Engineer: This site on ribose 5-phosphate isomerase B, from an Elusimicrobiota bacterium, poses a charge problem. It is crowded with arginine and lysine, yet greasy patches and polar groups sit among them. A binder must answer the positive charge without neglecting the rest. Here are the sequences.

Target: MRKASSIIAIGSDHAGWALKNTLLRFLSRRGFRVLNFGCDNDQTRVDYPDYAKSVALAVHRKKADMGVLCCGTGIGMSIAANKIPGIRAAVVWNQRSATLAKEHNAANILCLSGRLLSIPQAKRSLLAFLSAEVSTEPRHKKRIKKIAALERNHQ

Starting minibinder: SPNFEGIDAEELMEYLQEEAVEAAKENGEEPSSDLSKAGPDTFLIAVEHYFEQRGHEPSQEQAAKFVAAYEKFVKEGLPPEQLEADAQALIEAN

Predicted structure:
Amino acid sequence: MRKASSIIAIGSDHAGWALKNTLLRFLSRRGFRVLNFGCDNDQTRVDYPDYAKSVALAVHRKKADMGVLCCGTGIGMSIAANKIPGIRAAVVWNQRSATLAKEHNAANILCLSGRLLSIPQAKRSLLAFLSAEVSTEPRHKKRIKKIAALERNHQ
Amino acid sequence: SPNFEGIDAEELMEYLQEEAVEAAKENGEEPSSDLSKAGPDTFLIAVEHYFEQRGHEPSQEQAAKFVAAYEKFVKEGLPPEQLEADAQALIEAN
Repeated sequence: MRKASSIIAIGSDHAGWALKNTLLRFLSRRGFRVLNFGCDNDQTRVDYPDYAKSVALAVHRKKADMGVLCCGTGIGMSIAANKIPGIRAAVVWNQRSATLAKEHNAANILCLSGRLLSIPQAKRSLLAFLSAEVSTEPRHKKRIKKIAALERNHQ
Repeated sequence: SPNFEGIDAEELMEYLQEEAVEAAKENGEEPSSDLSKAGPDTFLIAVEHYFEQRGHEPSQEQAAKFVAAYEKFVKEGLPPEQLEADAQALIEAN
């Protein structure tokens, strides 16, 4: 189980705003330090890539240990965040997918749907992700290195 | 007490069982009335959410005490009125 020294960057667009704030309180009550990158309300329409970028850069620069991104489906957030080097953002939909995203893929940003997940489902998924540890199995380590190599070799 | 208007023990029991079934489905597990299979976090999250929807904000410690009381109630087969009394006593103690 991760302990209170972990720093989590969180962000959303307007569609994920309510879920983001619920998860912010949930994490804060559990002793995590949470950096909130917005957005600031659910009434002003915003562009989700701006918030994906803010959270992904916080993780990339090691200002945060991991990130959480909320939007309508989580998909756009994942696509945008994955453009930042070193980021492995995963859309998850239940406890199992969240655990595997950490264990097998070393995901460092969790993307959640404000529209498709109930609040208990999102909380269970987030807690499963936080509790999971990256696998030490050679096959998973090798695949993660291949993902990183794609970033270096894409010129 | 008026602090718990809208708390119905039968409704709460049904909600907690529904959340346990949903959590089991998320893990690819068969639904079960065996509470140990749902895991303590499932009920803790469910209890916290149920109370929050009704304007209450239990601490993690308060929610954990209620989960323990609920698990004992289910295991021993106590009537819903006892769960209601236990919930009321827990809230008034805090």

Analyst: The target's basic residues here include R25, R29, R30, K123 and R124. F26, I119, P120 and L127 supply the greasy surface, and N94, Q95 and Q121 are polar. The binder faces them mostly with helices 1 and 2. Every structure and every verdict below is a prediction model's opinion of the interface; nothing has been measured at the bench.

Engineer: Start on helix 2, with the mutation E48Q. What does losing that charge do?

Analyst: E48Q is predicted to be deleterious. In the template, E48 forms a salt bridge with the target's R30. Q48 only grazes F26 and R29, while the binder's D41 picks up R30 instead. A neutral amide cannot replace the ionic contact, which may be part of the cost.

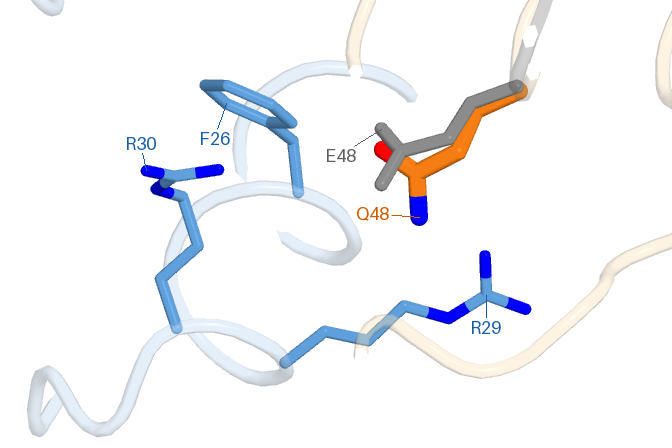
E48Q with the old side chain in gray, the new one in orange, and the target's F26, R29 and R30 in blue. The close-ups each come from a single predicted structure, whose polar contacts are dashed; the text counts only contacts that most of the models share.

Engineer: The template stays as it was, then. One turn along helix 2, what about H49L?

Analyst: This mutant is a poorer predicted binder. H49 packs against the target's I119 and P120; L49 keeps only P120. Nearby, E52 loses its salt bridge with K123, and E26 trades its contacts with N94 and Q95 for packing on Q121. Leucine is greasy enough for this patch, so the loss probably lies in the wider rearrangement.

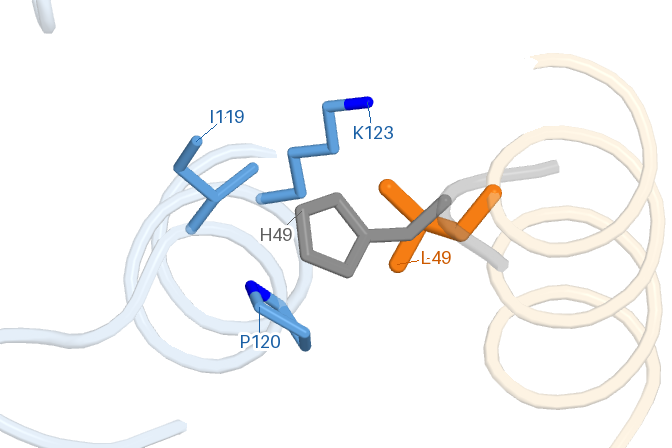
H49L beside the target's I119, P120 and K123.

Engineer: Back to the unchanged template. I45 is also on helix 2; how does I45Y fare?

Analyst: It is predicted to be strongly deleterious. I45 nestles among the target's F26, P120, K123 and R124. With Y45, the model no longer finds a binding pose it trusts. Tyrosine's larger, aromatic side chain may simply be too big for the space isoleucine fills.

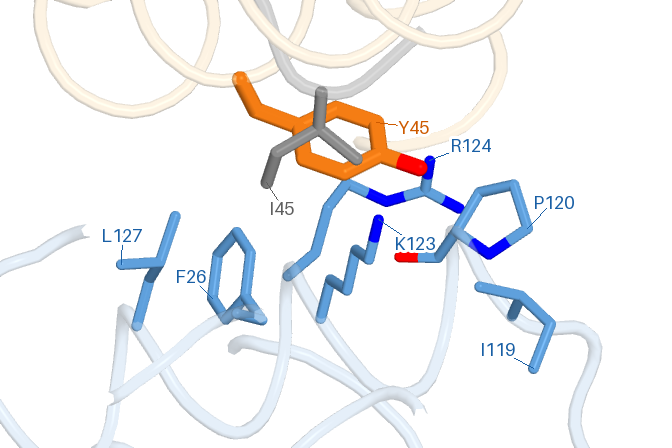
I45Y near the target's F26, I119, P120, K123, R124 and L127.

Engineer: With I45 kept, return to position 48 and try E48H.

Analyst: E48H is a far poorer predicted binder. The glutamate's salt bridge with the target's R30 goes, and no dependable pose replaces it. Histidine lacks the negative charge and can even carry a positive one, a plausible liability beside arginines.

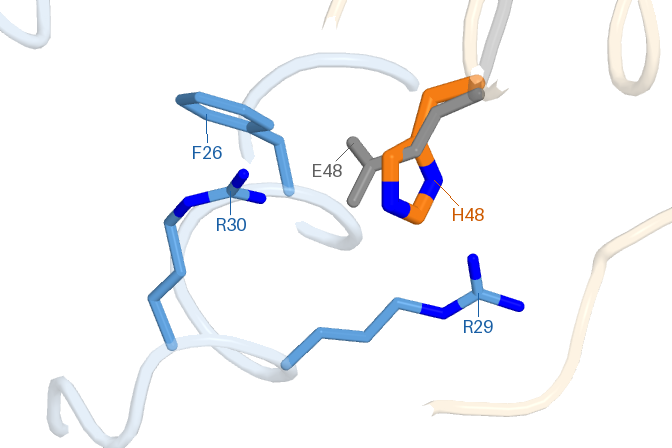
E48H, laid onto the earlier design's pose, with the target's F26, R29 and R30.

Engineer: The template still has E48. On helix 1, what does the charge reversal E19K do?

Analyst: The prediction is strongly deleterious. E19 packs on the target's P120 and pairs with R124. K19 leaves the model without a convincing pose, and the likely reason is plain: lysine repels the arginine that glutamate attracts.

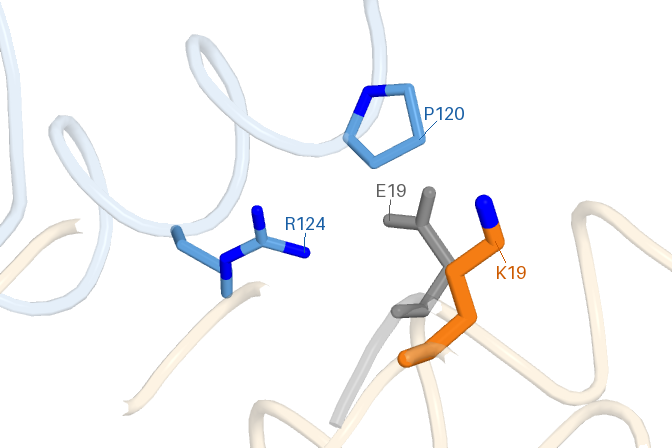
E19K with the target's P120 and R124.

Engineer: One more at 48, again on the original template: E48V.

Analyst: E48V is predicted to be essentially neutral, so it is not carried forward. V48 has no lasting contact with the target, and Q60 stops packing on R30, but D41 forms a salt bridge with R30. That substitute may offset the loss. It cannot be the whole story, because Q48 comes with the same new bridge and still scores as a poorer binder.

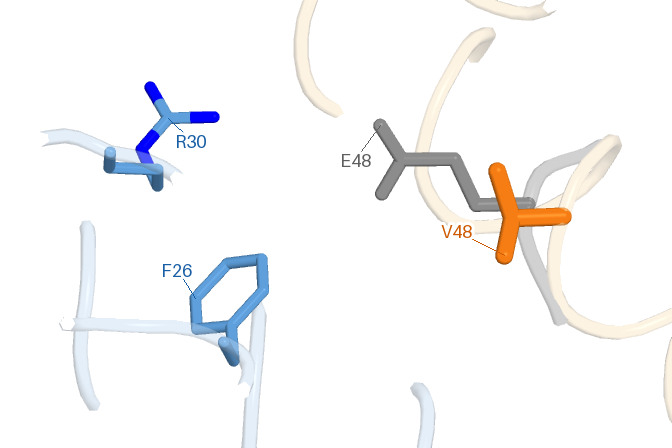
E48V near the target's F26 and R30.

Engineer: Over to helix 1 and E26Q, which keeps the shape but drops the charge.

Analyst: That mutant is a poorer predicted binder. E26 packs on the target's N94, hydrogen-bonds to Q95 and pairs with R124. Q26 is hardly idle: its side chain hydrogen-bonds to Q121 and R124, and its backbone to N94. Still, the salt bridge is gone, and a neutral hydrogen bond to R124 may not make up for it.

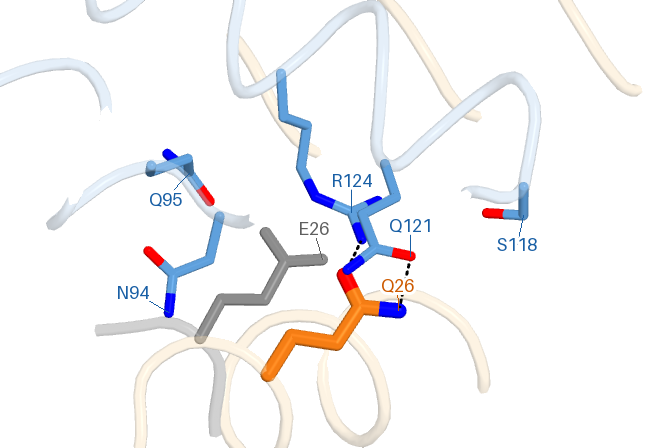
E26Q among the target's N94, Q95, S118, Q121 and R124.

Engineer: The template is still the starting design. In the loop after helix 2, E57D shortens an acid by one carbon. Does that matter?

Analyst: E57D is predicted to be strongly beneficial, and it becomes the new template. The contacts do not explain why. E57 bridges to the target's R25 and R29, whereas D57 reaches only R29. E52 also loses its bridge to R29, and Q60 its packing on R30. The one listed gain is E26 packing on Q95.

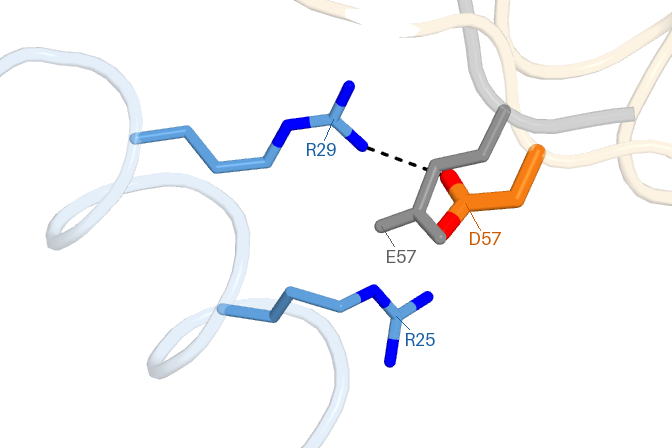
E57D with the target's R25 and R29.

Engineer: From here on D57 is in place. What does D41G do on helix 2?

Analyst: It is predicted to be strongly deleterious. D41 packs on the target's L127, which G41 hardly meets. E52 and Q60 gain contacts with R29 and R30, but E26 stops packing on Q95. Glycine also loosens helices, which may count for as much as the lost contact.

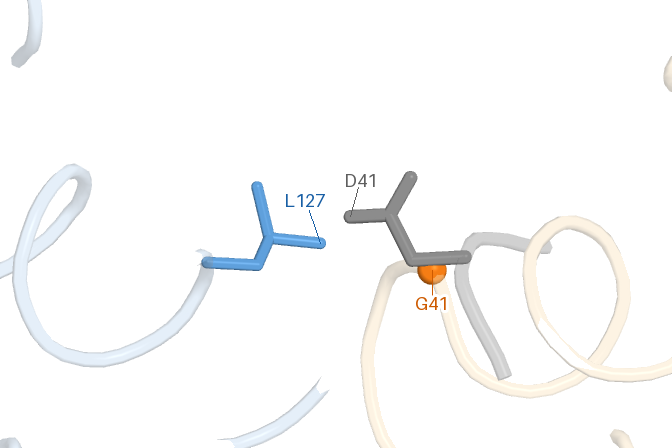
D41G beside the target's L127.

Engineer: Keeping D41 and D57, try a charge reversal at 26: E26K.

Analyst: E26K is a much poorer predicted binder. In this template E26 packs on the target's N94 and Q95, hydrogen-bonds to Q95 and Q121, and pairs with R124. No trustworthy pose survives the change. A positive side chain facing R124 is the likely problem.

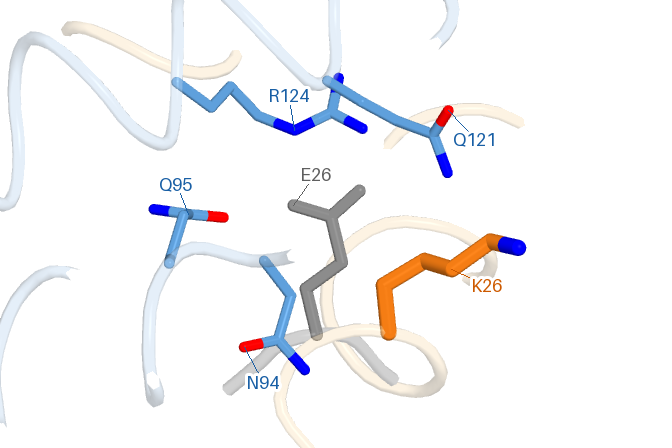
E26K with the target's N94, Q95, Q121 and R124.

Engineer: Position 41 again, now with a side chain that is greasy rather than absent: D41V.

Analyst: D41V is predicted to be deleterious, though less severely than D41G. V41 makes only slight contact with the target's L127, and E26 loses both its packing and its hydrogen bond on Q95. Greasy character alone evidently does not secure L127 in the model.

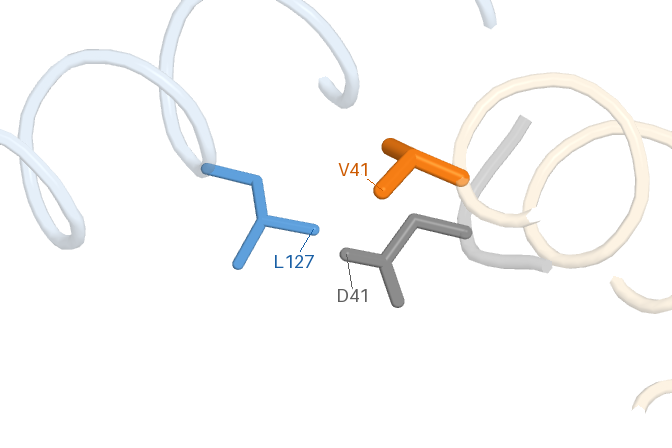
D41V near the target's L127.

Engineer: The template keeps D41. Position 26 has one more candidate, E26H.

Analyst: This mutant is a better predicted binder, so H26 joins D57 in the template. E26's salt bridge with the target's R124 disappears. H26's side chain hydrogen-bonds to the backbone of W93, its own backbone bonds to N94, and it packs on N94 and Q121. Meanwhile E22 takes up both Q121 and R124. The acid's role at R124 seems to pass to E22, which did not happen with Q26.

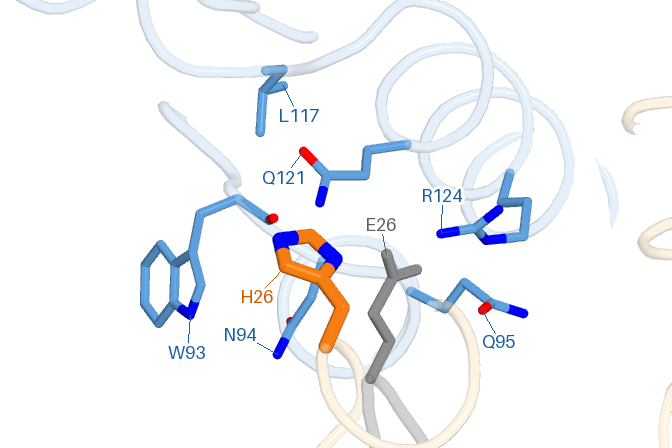
E26H with the target's W93, N94, Q95, L117, Q121 and R124.

Engineer: With H26 and D57 both in place, what about E29K, in the loop after helix 1?

Analyst: E29K is predicted to be deleterious. Neither E29 nor K29 holds a steady contact with the target, so the contacts cannot account for it. Adding positive charge opposite a basic surface may hurt even at a distance, but that is only a guess.

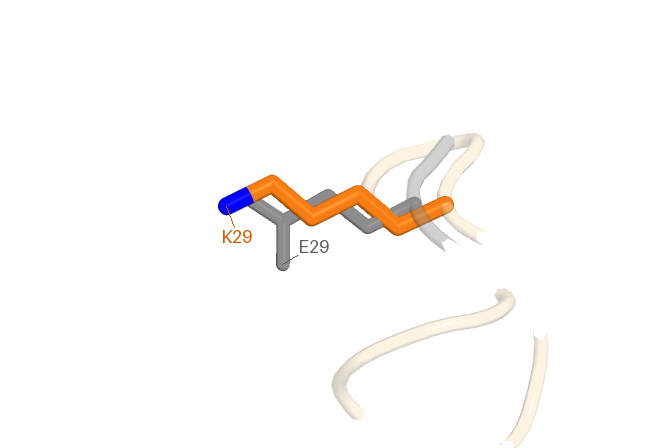
E29K, with no target residue close enough to be drawn.

Engineer: E29 stays. At the end of helix 1, N27W swaps a small polar residue for a large aromatic one.

Analyst: The prediction is strongly deleterious. N27's side chain hydrogen-bonds to the backbone of the target's Q95 and R96. W27 packs on Q95, R96 and T99 instead, and E22 loses all its contacts with Q121 and R124. Tryptophan's bulk probably shifts the binder enough to cost more than its extra packing returns.

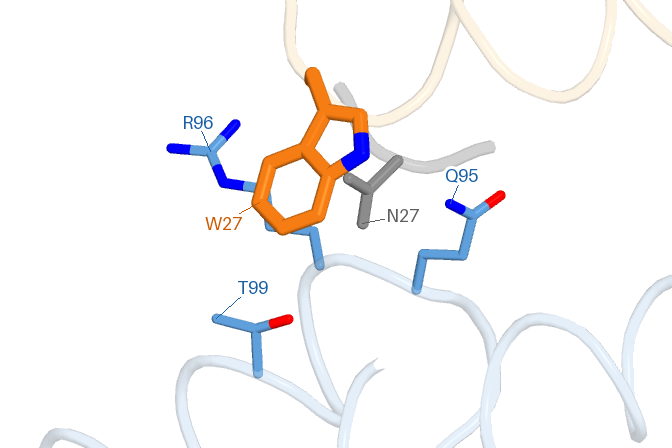
N27W with the old binder laid onto the new pose, and the target's Q95, R96 and T99.

Engineer: Keeping N27, reverse the charge on helix 2 with E52K.

Analyst: E52K is a far poorer predicted binder. E52 forms salt bridges with the target's R25 and K123, and K52 yields no reliable pose. Like charges would now face each other, which fits the size of the drop.

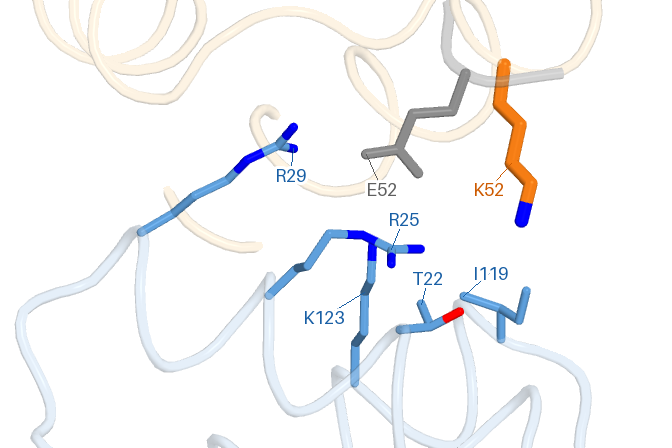
E52K with the target's T22, R25, R29, I119 and K123.

Engineer: The same reversal on helix 1, then: E22K, at the residue that now engages R124.

Analyst: It, too, is predicted to be strongly deleterious. E22 hydrogen-bonds to and packs on the target's Q121 and pairs with R124; K22 keeps no steady contact at all. Repulsion from R124 is the simplest explanation.

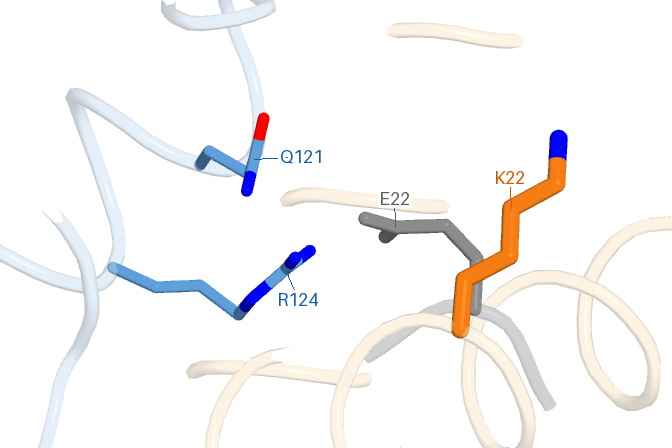
E22K with the target's Q121 and R124.

Engineer: E22 stays. Next to the greasy P120, does E19L work?

Analyst: E19L is a much poorer predicted binder. E19 has a salt bridge with the target's R124 in this template, and with L19 the model loses confidence in any pose. Leucine cannot pair with an arginine, which may outweigh any appeal to the proline.

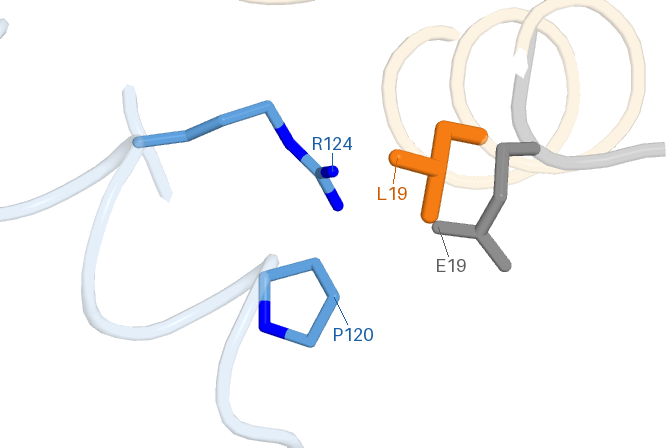
E19L with the target's P120 and R124.

Engineer: Last, the loop position again: D57V, which removes the charge altogether.

Analyst: D57V is predicted to be roughly neutral, so D57 stays. That is surprising on contacts: D57 bridges to the target's R25 and R29, V57 touches nothing steadily, E52 drops its bridge to R25, and Q60 its packing on R29. The listed contacts do not show what compensates.

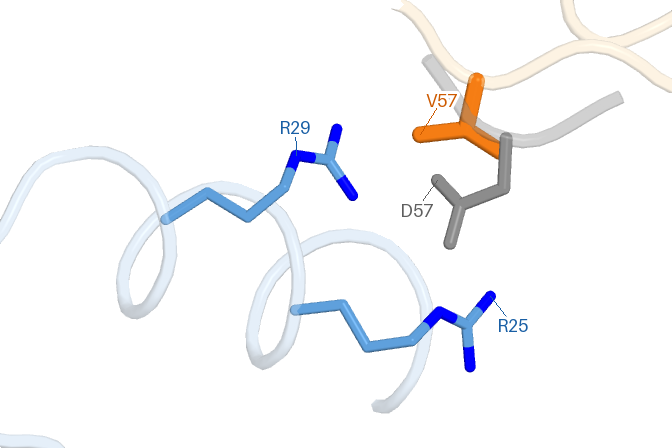
D57V with the target's R25 and R29.

Engineer: Which design stands at the end?

Analyst: The template carrying E57D and E26H is the best of the set, and a far better predicted binder than the starting design.

Final design: SPNFEGIDAEELMEYLQEEAVEAAKHNGEEPSSDLSKAGPDTFLIAVEHYFEQRGHDPSQEQAAKFVAAYEKFVKEGLPPEQLEADAQALIEAN

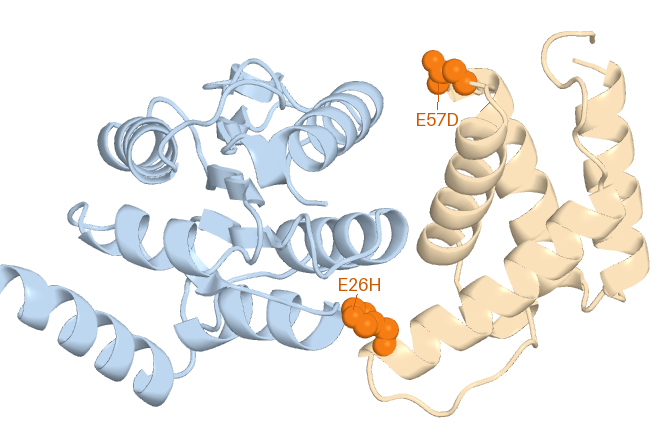
The whole final complex, with the target in pale blue, the binder in pale orange, and the side chains that differ from the start as orange spheres.

Engineer: What does this target want from a binder?

Analyst: The predictions favor acids on helix 1 and helix 2 facing the basic residues. E19 and E22 answer R124, and E52 answers R25 and K123. Lysine is strongly disfavored at all three, and leucine at 19 does no better.

Not every salt bridge matters equally. At 48, glutamine and histidine lose ground but valine is neutral, so the bridge to R30 looks replaceable. At 57, aspartate is far better than glutamate, yet valine matches aspartate, so the bridges there do not explain the gain.

The greasy patch favors a side chain that fits: I45 over tyrosine, and H49 over leucine. D41 beside L127 is preferred to valine, and more strongly to glycine. Near N94 and Q95, the model favors polar groups: N27 over bulky tryptophan, and H26 over glutamate, with E22 covering R124. Glutamine at 26 was tried only before D57 arrived, so its comparison with histidine is indirect.

Above all, avoid adding positive charge: every lysine tried is predicted to hurt, even at 29, where nothing touches the target.